# A nanobody against a Hydrogenophaga Hpt domain, swap by swap

Our target was an Hpt domain-containing protein from Hydrogenophaga: MFDPSKLELLIGPAPDAQRHVLEKLVEELRAALPAMQQACQENQWQVVQNYAHKYRGTSAVVGASSCAEVLGLLEHAIIVSETQPVPQLLASLNEAIANFEHAVIVHLQTLGALNERPDNH

Our starting nanobody, numbered sequentially along the chain, was: QVQLVESGGGLVQPGRSLRLSCAASGYTSGFSAAAWYRQAPGKQRELVASIFKSGSTHYADSVKGRFTISRDNGKNTVYLQMNSLKPEDTAVYYCNVGYLRYWGQGTQVTVSS

In silico complex, binder last:
């Protein structure tokens, strides 16, 4: 799920500023996921942990709470050396990112991005 | 300058199909998110379907199973396949790209017997 109050506190309510931050996070998560999947296949657990740690923090700061939760579970699994669930956690991360992508559209709609006349600057 | 051109709207009978197209020009990075919205007279514009660069999709409950959003591998065209059309689907349909940043002018879809 997505908690927009954290992002608003961080950078204010302006739709263009929020769009920029949210779009960038989506792009970074979408690039990170296959890198983590490949690292998992190669048993490079420190690499998976490093991605999970970085993007857990980034996701939490902007309010991408479901992504942050799954990334935290990934990080914890590796810290405690119980890595059997990592492939399924990565599948759960894929789903959390998809839900976040949709939530971003809904949130930007709510901020009044739809109130602007379409002029395609 | 980004331009979006919708096409494929028209008047059809209930139960028939239409395919909407949205061609983007001037948008060199490819779109990271695209969506179709619709607005019936006197109603608020509503999200119909969205598709992301990853290929993930989302649909309004009222169109699930009937409508399919898709995108060209070239990343500059978005489609909405609308099957089993109902009078309630009558609206102006708008495409957008860039997380609601760029909008088309709209194409009318009218479903009536």
């Amino acid at each position: 799920m997505f908690d927009p109050s954290k992002l608003e506190l961080l950078i204010g309510p302006a739709p263009d500023a929020q769009r920029h931050v949210l779009e960038k996070l989506v792009e970074e998560l979408r690039a990170a996921l296959p890198a983590m999947q490949q690292a998992c296949q190669e048993n490079q657990w420190q690499v998976v942990q490093n991605y999970a740690h970085k993007y857990r923090g980034t996701s939490a700061v902007v309010g991408a709470s479901s992504c942050a939760e799954v990334l935290g579970l990934l990080e914890h699994a590796i810290i405690v050396s119980e890595t059997q669930p990592v492939p399924q956690l990565l599948a759960s991360l894929n789903e959390a990112i998809a839900n976040f992508e949709h939530a971003v559209i809904v949130h930007l709609q709510t901020l009044g991005a739809l109130n602007e006349r379409p002029d395609n600057h | 300058q980004v331009q979006l051109v919708e096409s494929g709207g028209g008047l059809v009978q209930p139960g028939r199909s239409l395919r909407l197209s949205c061609a983007a020009s001037g948008y060199t990075s490819g779109f990271s998110a695209a969506a179709w919205y619709r607005q019936a007279p006197g109603k608020q514009r509503e999200l119909v379907a969205s598709i992301f660069k990853s290929g993930s999709t989302h649909y309004a409950d009222s169109v699930k199973g009937r409508f399919t959003i898709s995108r060209d591998n070239g990343k500059n065209t978005v489609y909405l396949q609308m099957n089993s059309l109902k009078p309630e689907d009558t609206a102006v349909y708008y495409c957008n790209v860039g997380y609601l940043r760029y909008w088309g002018q709209g194409t009318q879809v009218t479903v009536s017997s």

Every structure and outcome here was computed, and none was measured.

## G98S

The first step, G98S in the binder's CDR3, gave a design predicted to bind much more weakly. The glycine had only grazed target R19, and with serine there the nanobody could not be placed reliably. So slight a contact did not explain the loss, though the loop may have needed glycine's flexibility. The starting sequence remained our working design.

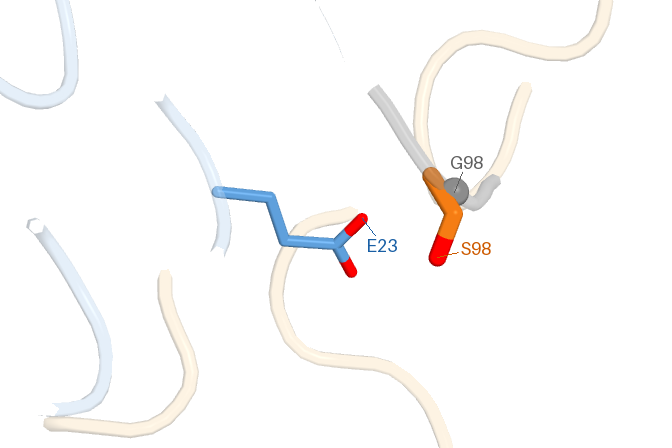
G98S laid onto the earlier pose near target E23, with the old residue in gray, the new side chain in orange and target residues in blue. Here and below, any dashes link polar atoms that lie close in one sampled model; the text counts only contacts that most of the models share.

## S50H

With S50H, in CDR2, the nanobody was expected to bind far more weakly, and the swap was dropped. The serine had just brushed target H102, while the variant had no convincing fit. Perhaps there was too little room for a histidine ring.

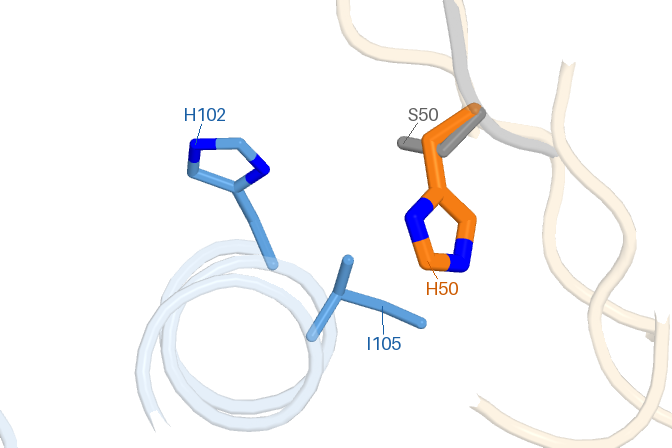
S50H laid onto the earlier pose, beside target H102 and I105.

## K53S/S56N

Next came K53S/S56N, also in CDR2, and this design was predicted to bind more tightly. Neither lysine nor serine at binder position 53 held a consistent contact at this stage. At position 56, serine's hydrogen bond to target E101 gave way to asparagine resting against target A98. The swaps came together, so neither could take the credit alone. Both entered the working design.

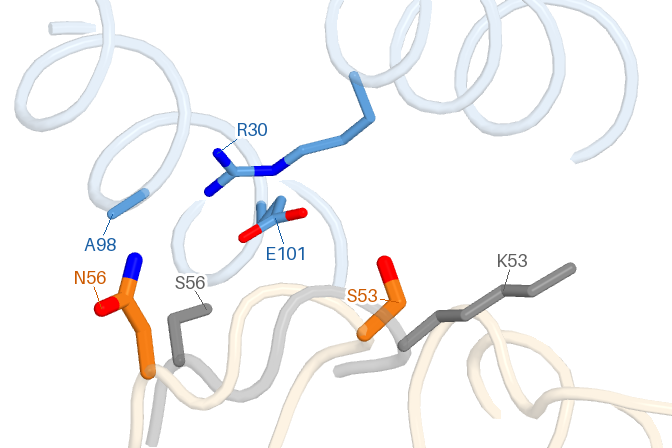
K53S/S56N with target R30, A98 and E101.

## S32D

In CDR1, S32D left the nanobody predicted to bind much more weakly. The serine had made a hydrogen bond to target E23. Aspartate would have set a negative charge beside that glutamate, and repulsion may be why no dependable complex emerged. Serine stayed.

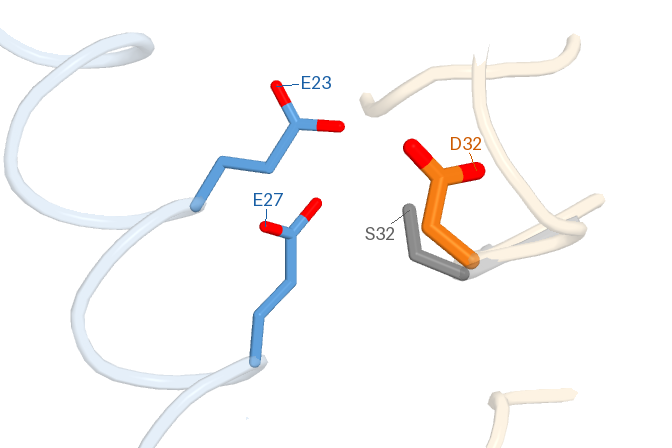
S32D laid onto the earlier pose, near target E23 and E27.

## F52W

The CDR2 variant F52W was computed to bind far more weakly and was set aside. The phenylalanine had lain against target E101, H102 and I105, along a helix. With tryptophan the binding arrangement became uncertain, suggesting that the larger ring did not fit the same surface.

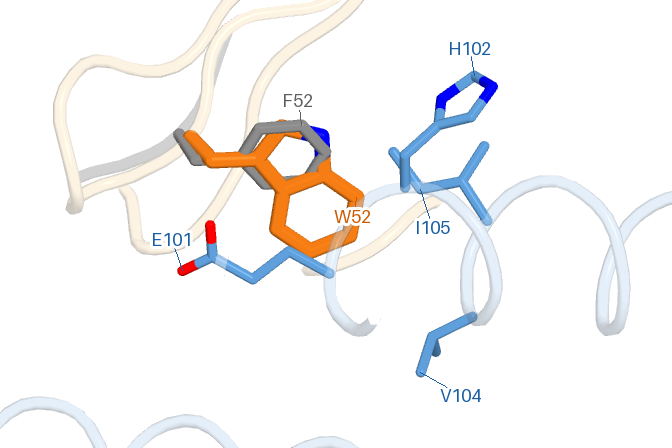
F52W laid onto the earlier pose, with target E101, H102, V104 and I105.

## Y102Q

At the end of CDR3, Y102Q produced a design expected to bind much more weakly. The tyrosine had leaned on N120 in the target's tail, and the glutamine variant could not be positioned with confidence. That peripheral contact hardly explained so large a loss, so the ring may also have supported the binder's own loop. Tyrosine was retained.

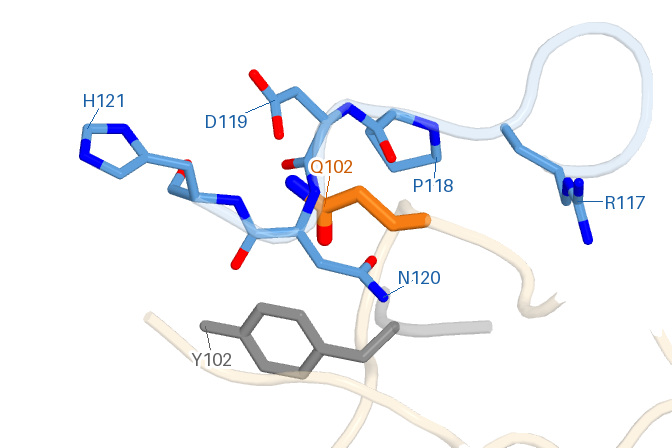
Y102Q laid onto the earlier pose, alongside target R117 through H121.

## Y99G

After Y99G, in CDR3, the nanobody was predicted to bind far more weakly. The tyrosine had touched target R19, E23, V104, I105 and L108, while its backbone hydrogen-bonded to R19. Glycine left no trustworthy complex, probably because it removed that broad packing and loosened the loop. The swap was discarded.

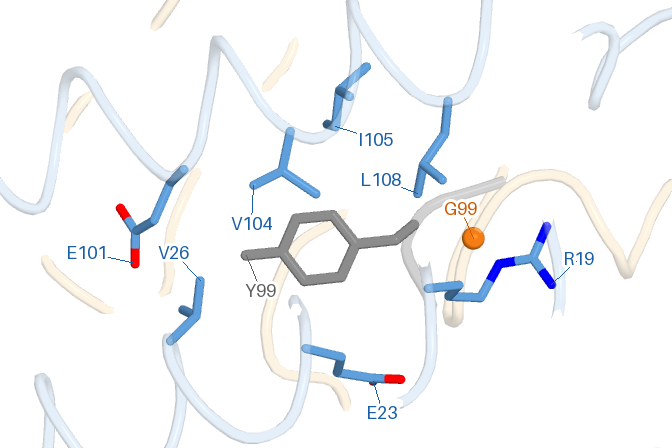
Y99G laid onto the earlier pose, among target residues including R19, E23, V104, I105 and L108.

## S54F

Back in CDR2, S54F gave a design modelled to bind more tightly. The serine had touched target R30 and hydrogen-bonded to it. Phenylalanine gave up that bond but lay against target L29, R30, L33, N94 and I97, plausibly covering a partly hydrophobic patch that serine was too small to reach.

The rest of the interface shifted too. Binder G30 and A33 gained backbone hydrogen bonds to target R30 and E101, respectively, and binder F31 settled against R30. Meanwhile, binder F52 lost touch with target I105, and binder Y99 with target V104. S54F joined K53S/S56N in the working design.

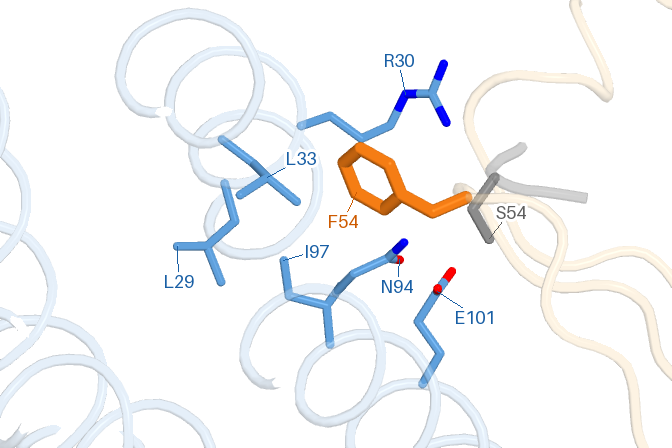
S54F with target L29, R30, L33, N94, I97 and E101.

## F52W alongside F54

On this new background, the F52W variant was again predicted to bind much more weakly. Binder F52 now sat against target A98, E101 and H102, yet tryptophan still yielded no reliable placement. Seeing this in both settings strengthened the inference that space was limited, and phenylalanine stayed.

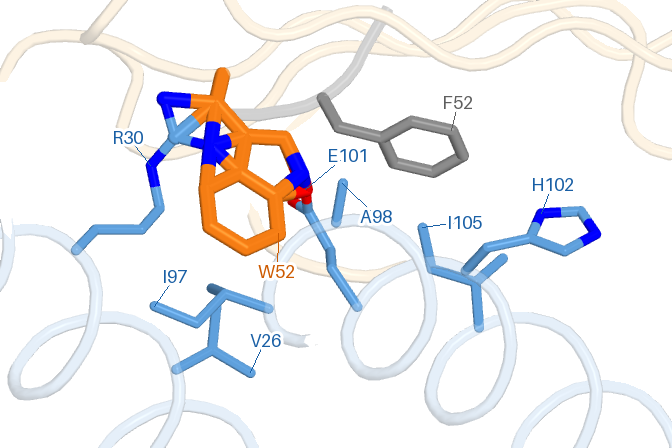
F52W among target residues including A98, E101, H102 and I105.

## L100M

The next step, L100M in CDR3, left the design expected to bind more weakly. Leucine had nestled against target I105, L108 and Q109. Methionine kept L108 and Q109 and reached target A113 and L114, but let go of I105, and binder A33 lost its backbone hydrogen bond to target E101. The longer, more flexible chain apparently fitted less well despite its reach, so leucine was kept.

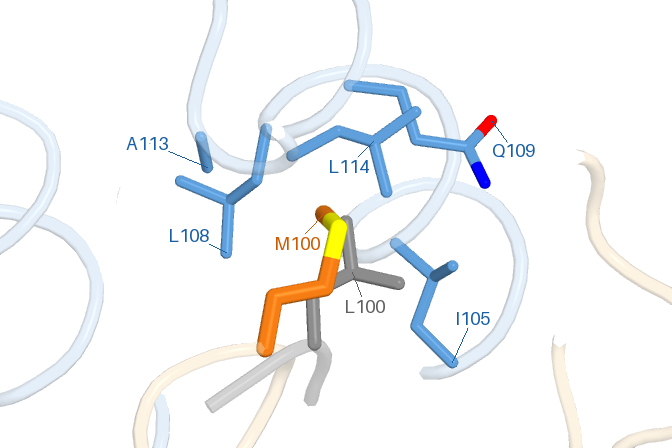
L100M with target I105, L108, Q109, A113 and L114.

## F54Y/Y99R

F54Y/Y99R changed CDR2 and CDR3 together, and the result was computed to bind far more weakly. Binder F54 had covered the patch around target L33 and I97. Binder Y99 had contacted target E23, E101 and I105, with hydrogen bonds to E101 and, through its backbone, to target R19.

The variant had no clear binding arrangement. Burying a hydroxyl at position 54 could have been costly, as could trading the ring at 99 for a charge, but this step could not separate the two. Neither was carried forward.

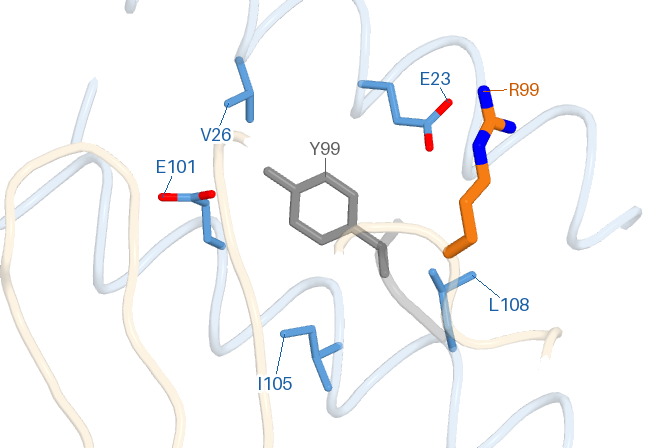
Y99R from the paired swap, laid onto the earlier pose with target E23, V26, E101, I105 and L108.

## R101P

With R101P in CDR3, the nanobody was predicted to bind much more weakly. The arginine had rested against target R19, despite their like charges. Proline removed that possible repulsion, yet no credible complex remained. Lost packing or a constrained backbone may have outweighed any relief, and the working design kept arginine.

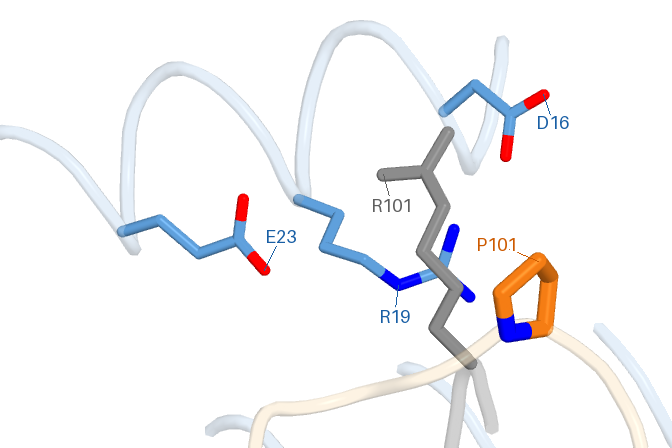
R101P laid onto the earlier pose, near target D16, R19 and E23.

## Y99F

Y99F removed just a hydroxyl from CDR3, and the design was expected to bind more tightly. The side-chain hydrogen bond to target E101 disappeared, but the backbone bond to target R19 survived. The ring still met target E23, E101 and I105, and now reached V26 and V104 as well. Those valines probably favored a wholly nonpolar ring.

Elsewhere, binder Y37 gained packing against target Q109. Binder F31 parted from target R30 and binder L100 from target I105, while binder A33 lost its backbone bond to target E101. Y99F became part of the working design.

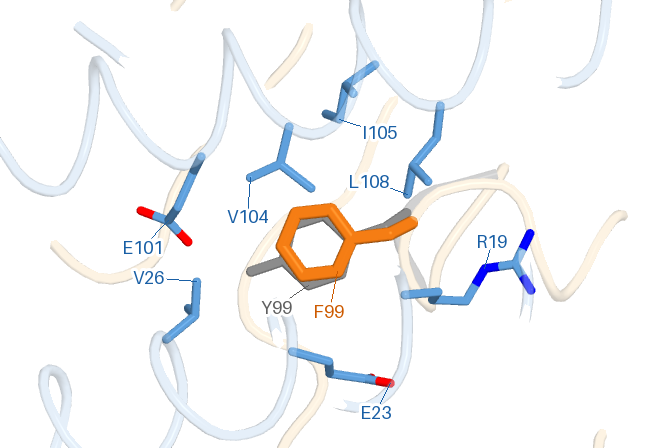
Y99F with target R19, E23, V26, E101, V104, I105 and L108.

## R101F

The R101F variant was modelled to bind far more weakly and was not kept. Arginine had still been lying against target R19, and phenylalanine left the nanobody's position unresolved. Since both proline and an aromatic ring had fared badly here, arginine's length or charge may have mattered, although its contact alone did not show why.

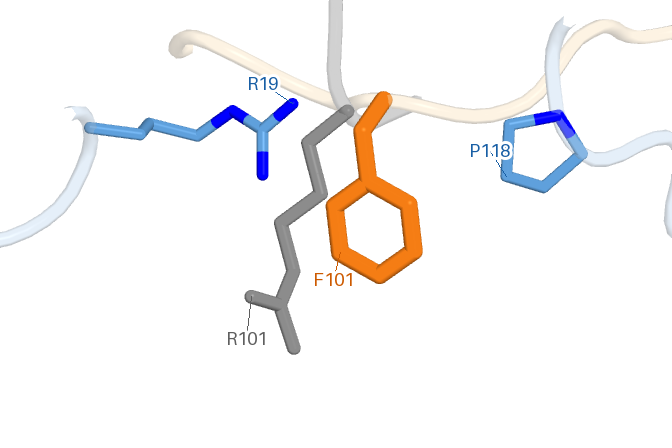
R101F laid onto the earlier pose, with target R19 and P118.

## L100I

L100I merely moved a side-chain branch, yet the design was predicted to bind much more weakly. Leucine had sat against target L108 and Q109, whereas isoleucine only skimmed target R19 and L114. Binder Y37 lost its hydrogen bond to Q109, and binder F99 lost both its backbone bond to R19 and its packing against target E101.

New contacts did not make up for this: binder F99 met target L108, binder W103 met target N115, and binder R101 formed a salt bridge with target D16. Branching next to the backbone seemed to have shifted how CDR3 sat. Leucine stayed.

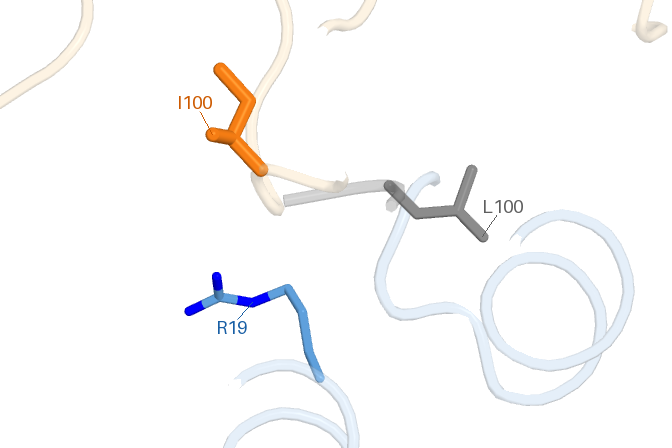
L100I near target R19, with the old binder laid onto the new pose.

## N56Y

In CDR2, N56Y yielded a nanobody expected to bind far more weakly. Asparagine had been tucked against target A98, and no persuasive fit was found with tyrosine. Both serine and asparagine had been accommodated here, so the ring may simply have been too bulky. The swap was dropped.

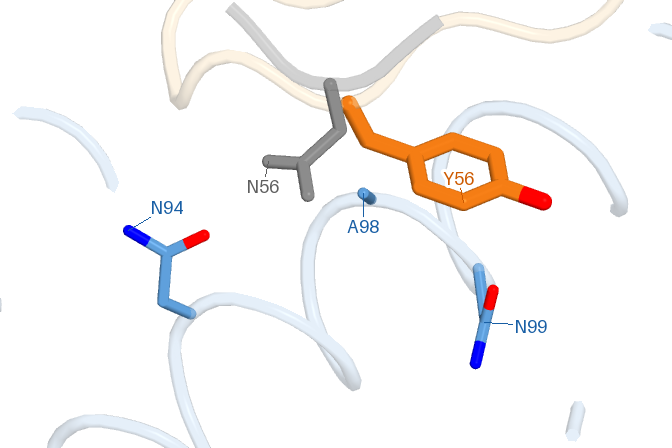
N56Y laid onto the earlier pose, beside target N94, A98 and N99.

## S50D/L100F

With S50D/L100F, the design was computed to bind much more weakly. Binder S50 had lightly touched target I105, and binder L100 had rested on target L108 and Q109. The variant could not be placed with any certainty. A charge beside isoleucine or an oversized ring at position 100 might have been responsible, but neither swap was tested alone, and neither was kept.

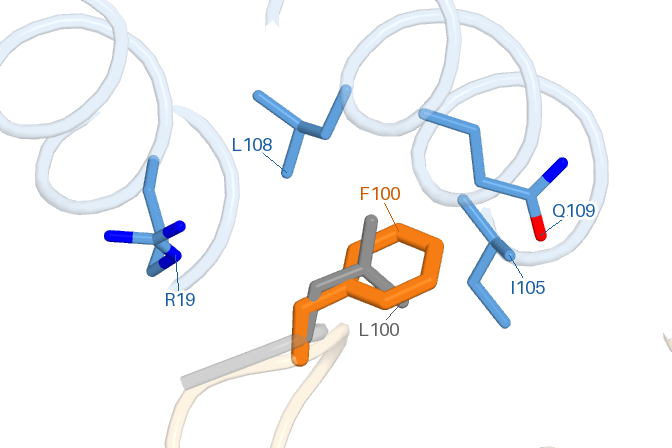
L100F from the paired swap, laid onto the earlier pose with target R19, I105, L108 and Q109.

## K53S/S54F/S56N/Y99F

The best design overall carried K53S/S54F/S56N/Y99F: QVQLVESGGGLVQPGRSLRLSCAASGYTSGFSAAAWYRQAPGKQRELVASIFSFGNTHYADSVKGRFTISRDNGKNTVYLQMNSLKPEDTAVYYCNVGFLRYWGQGTQVTVSS

It was predicted to bind far more tightly than the starting nanobody, with moderate confidence in the modelled interface.

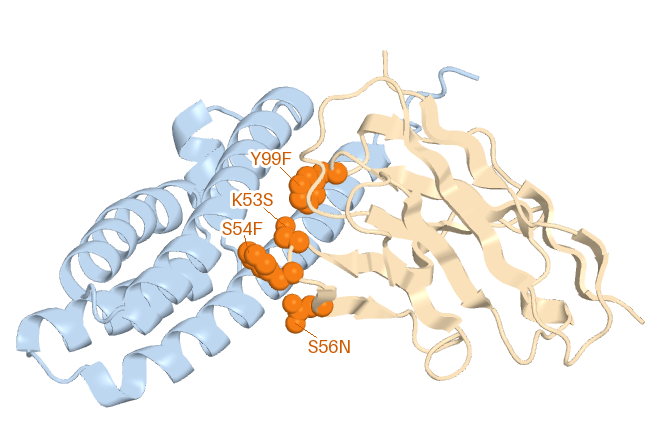
The whole final complex, with the target in pale blue, the binder in pale orange and the side chains that differ from the start as orange spheres.

So what did this target want from a binder? The predictions favored well-fitted nonpolar side chains against its helices. Binder F54 covered target R30, L33, P34, N94 and I97, and binder F52 lay on target A98, E101 and H102. In CDR3, F99 spanned target E23, V26, E101, V104 and I105 while its backbone held R19, and binder L100 met target L108 and Q109.

Around them, the favored design kept polar residues. Binder S53 by now touched target R30 and hydrogen-bonded to target E101, and binder Y37 hydrogen-bonded to target Q109. Binder N56, H58 and R101 rested against target A98, H102 and R19, respectively.

On the binder, the predictions argued against larger rings at 50, 52 and 56, an acid at 32, stripping the ring from 99, and the replacements tried for G98, L100, R101 and Y102. Above all, they favored phenylalanine at 54 and 99, even at the price of a hydrogen bond.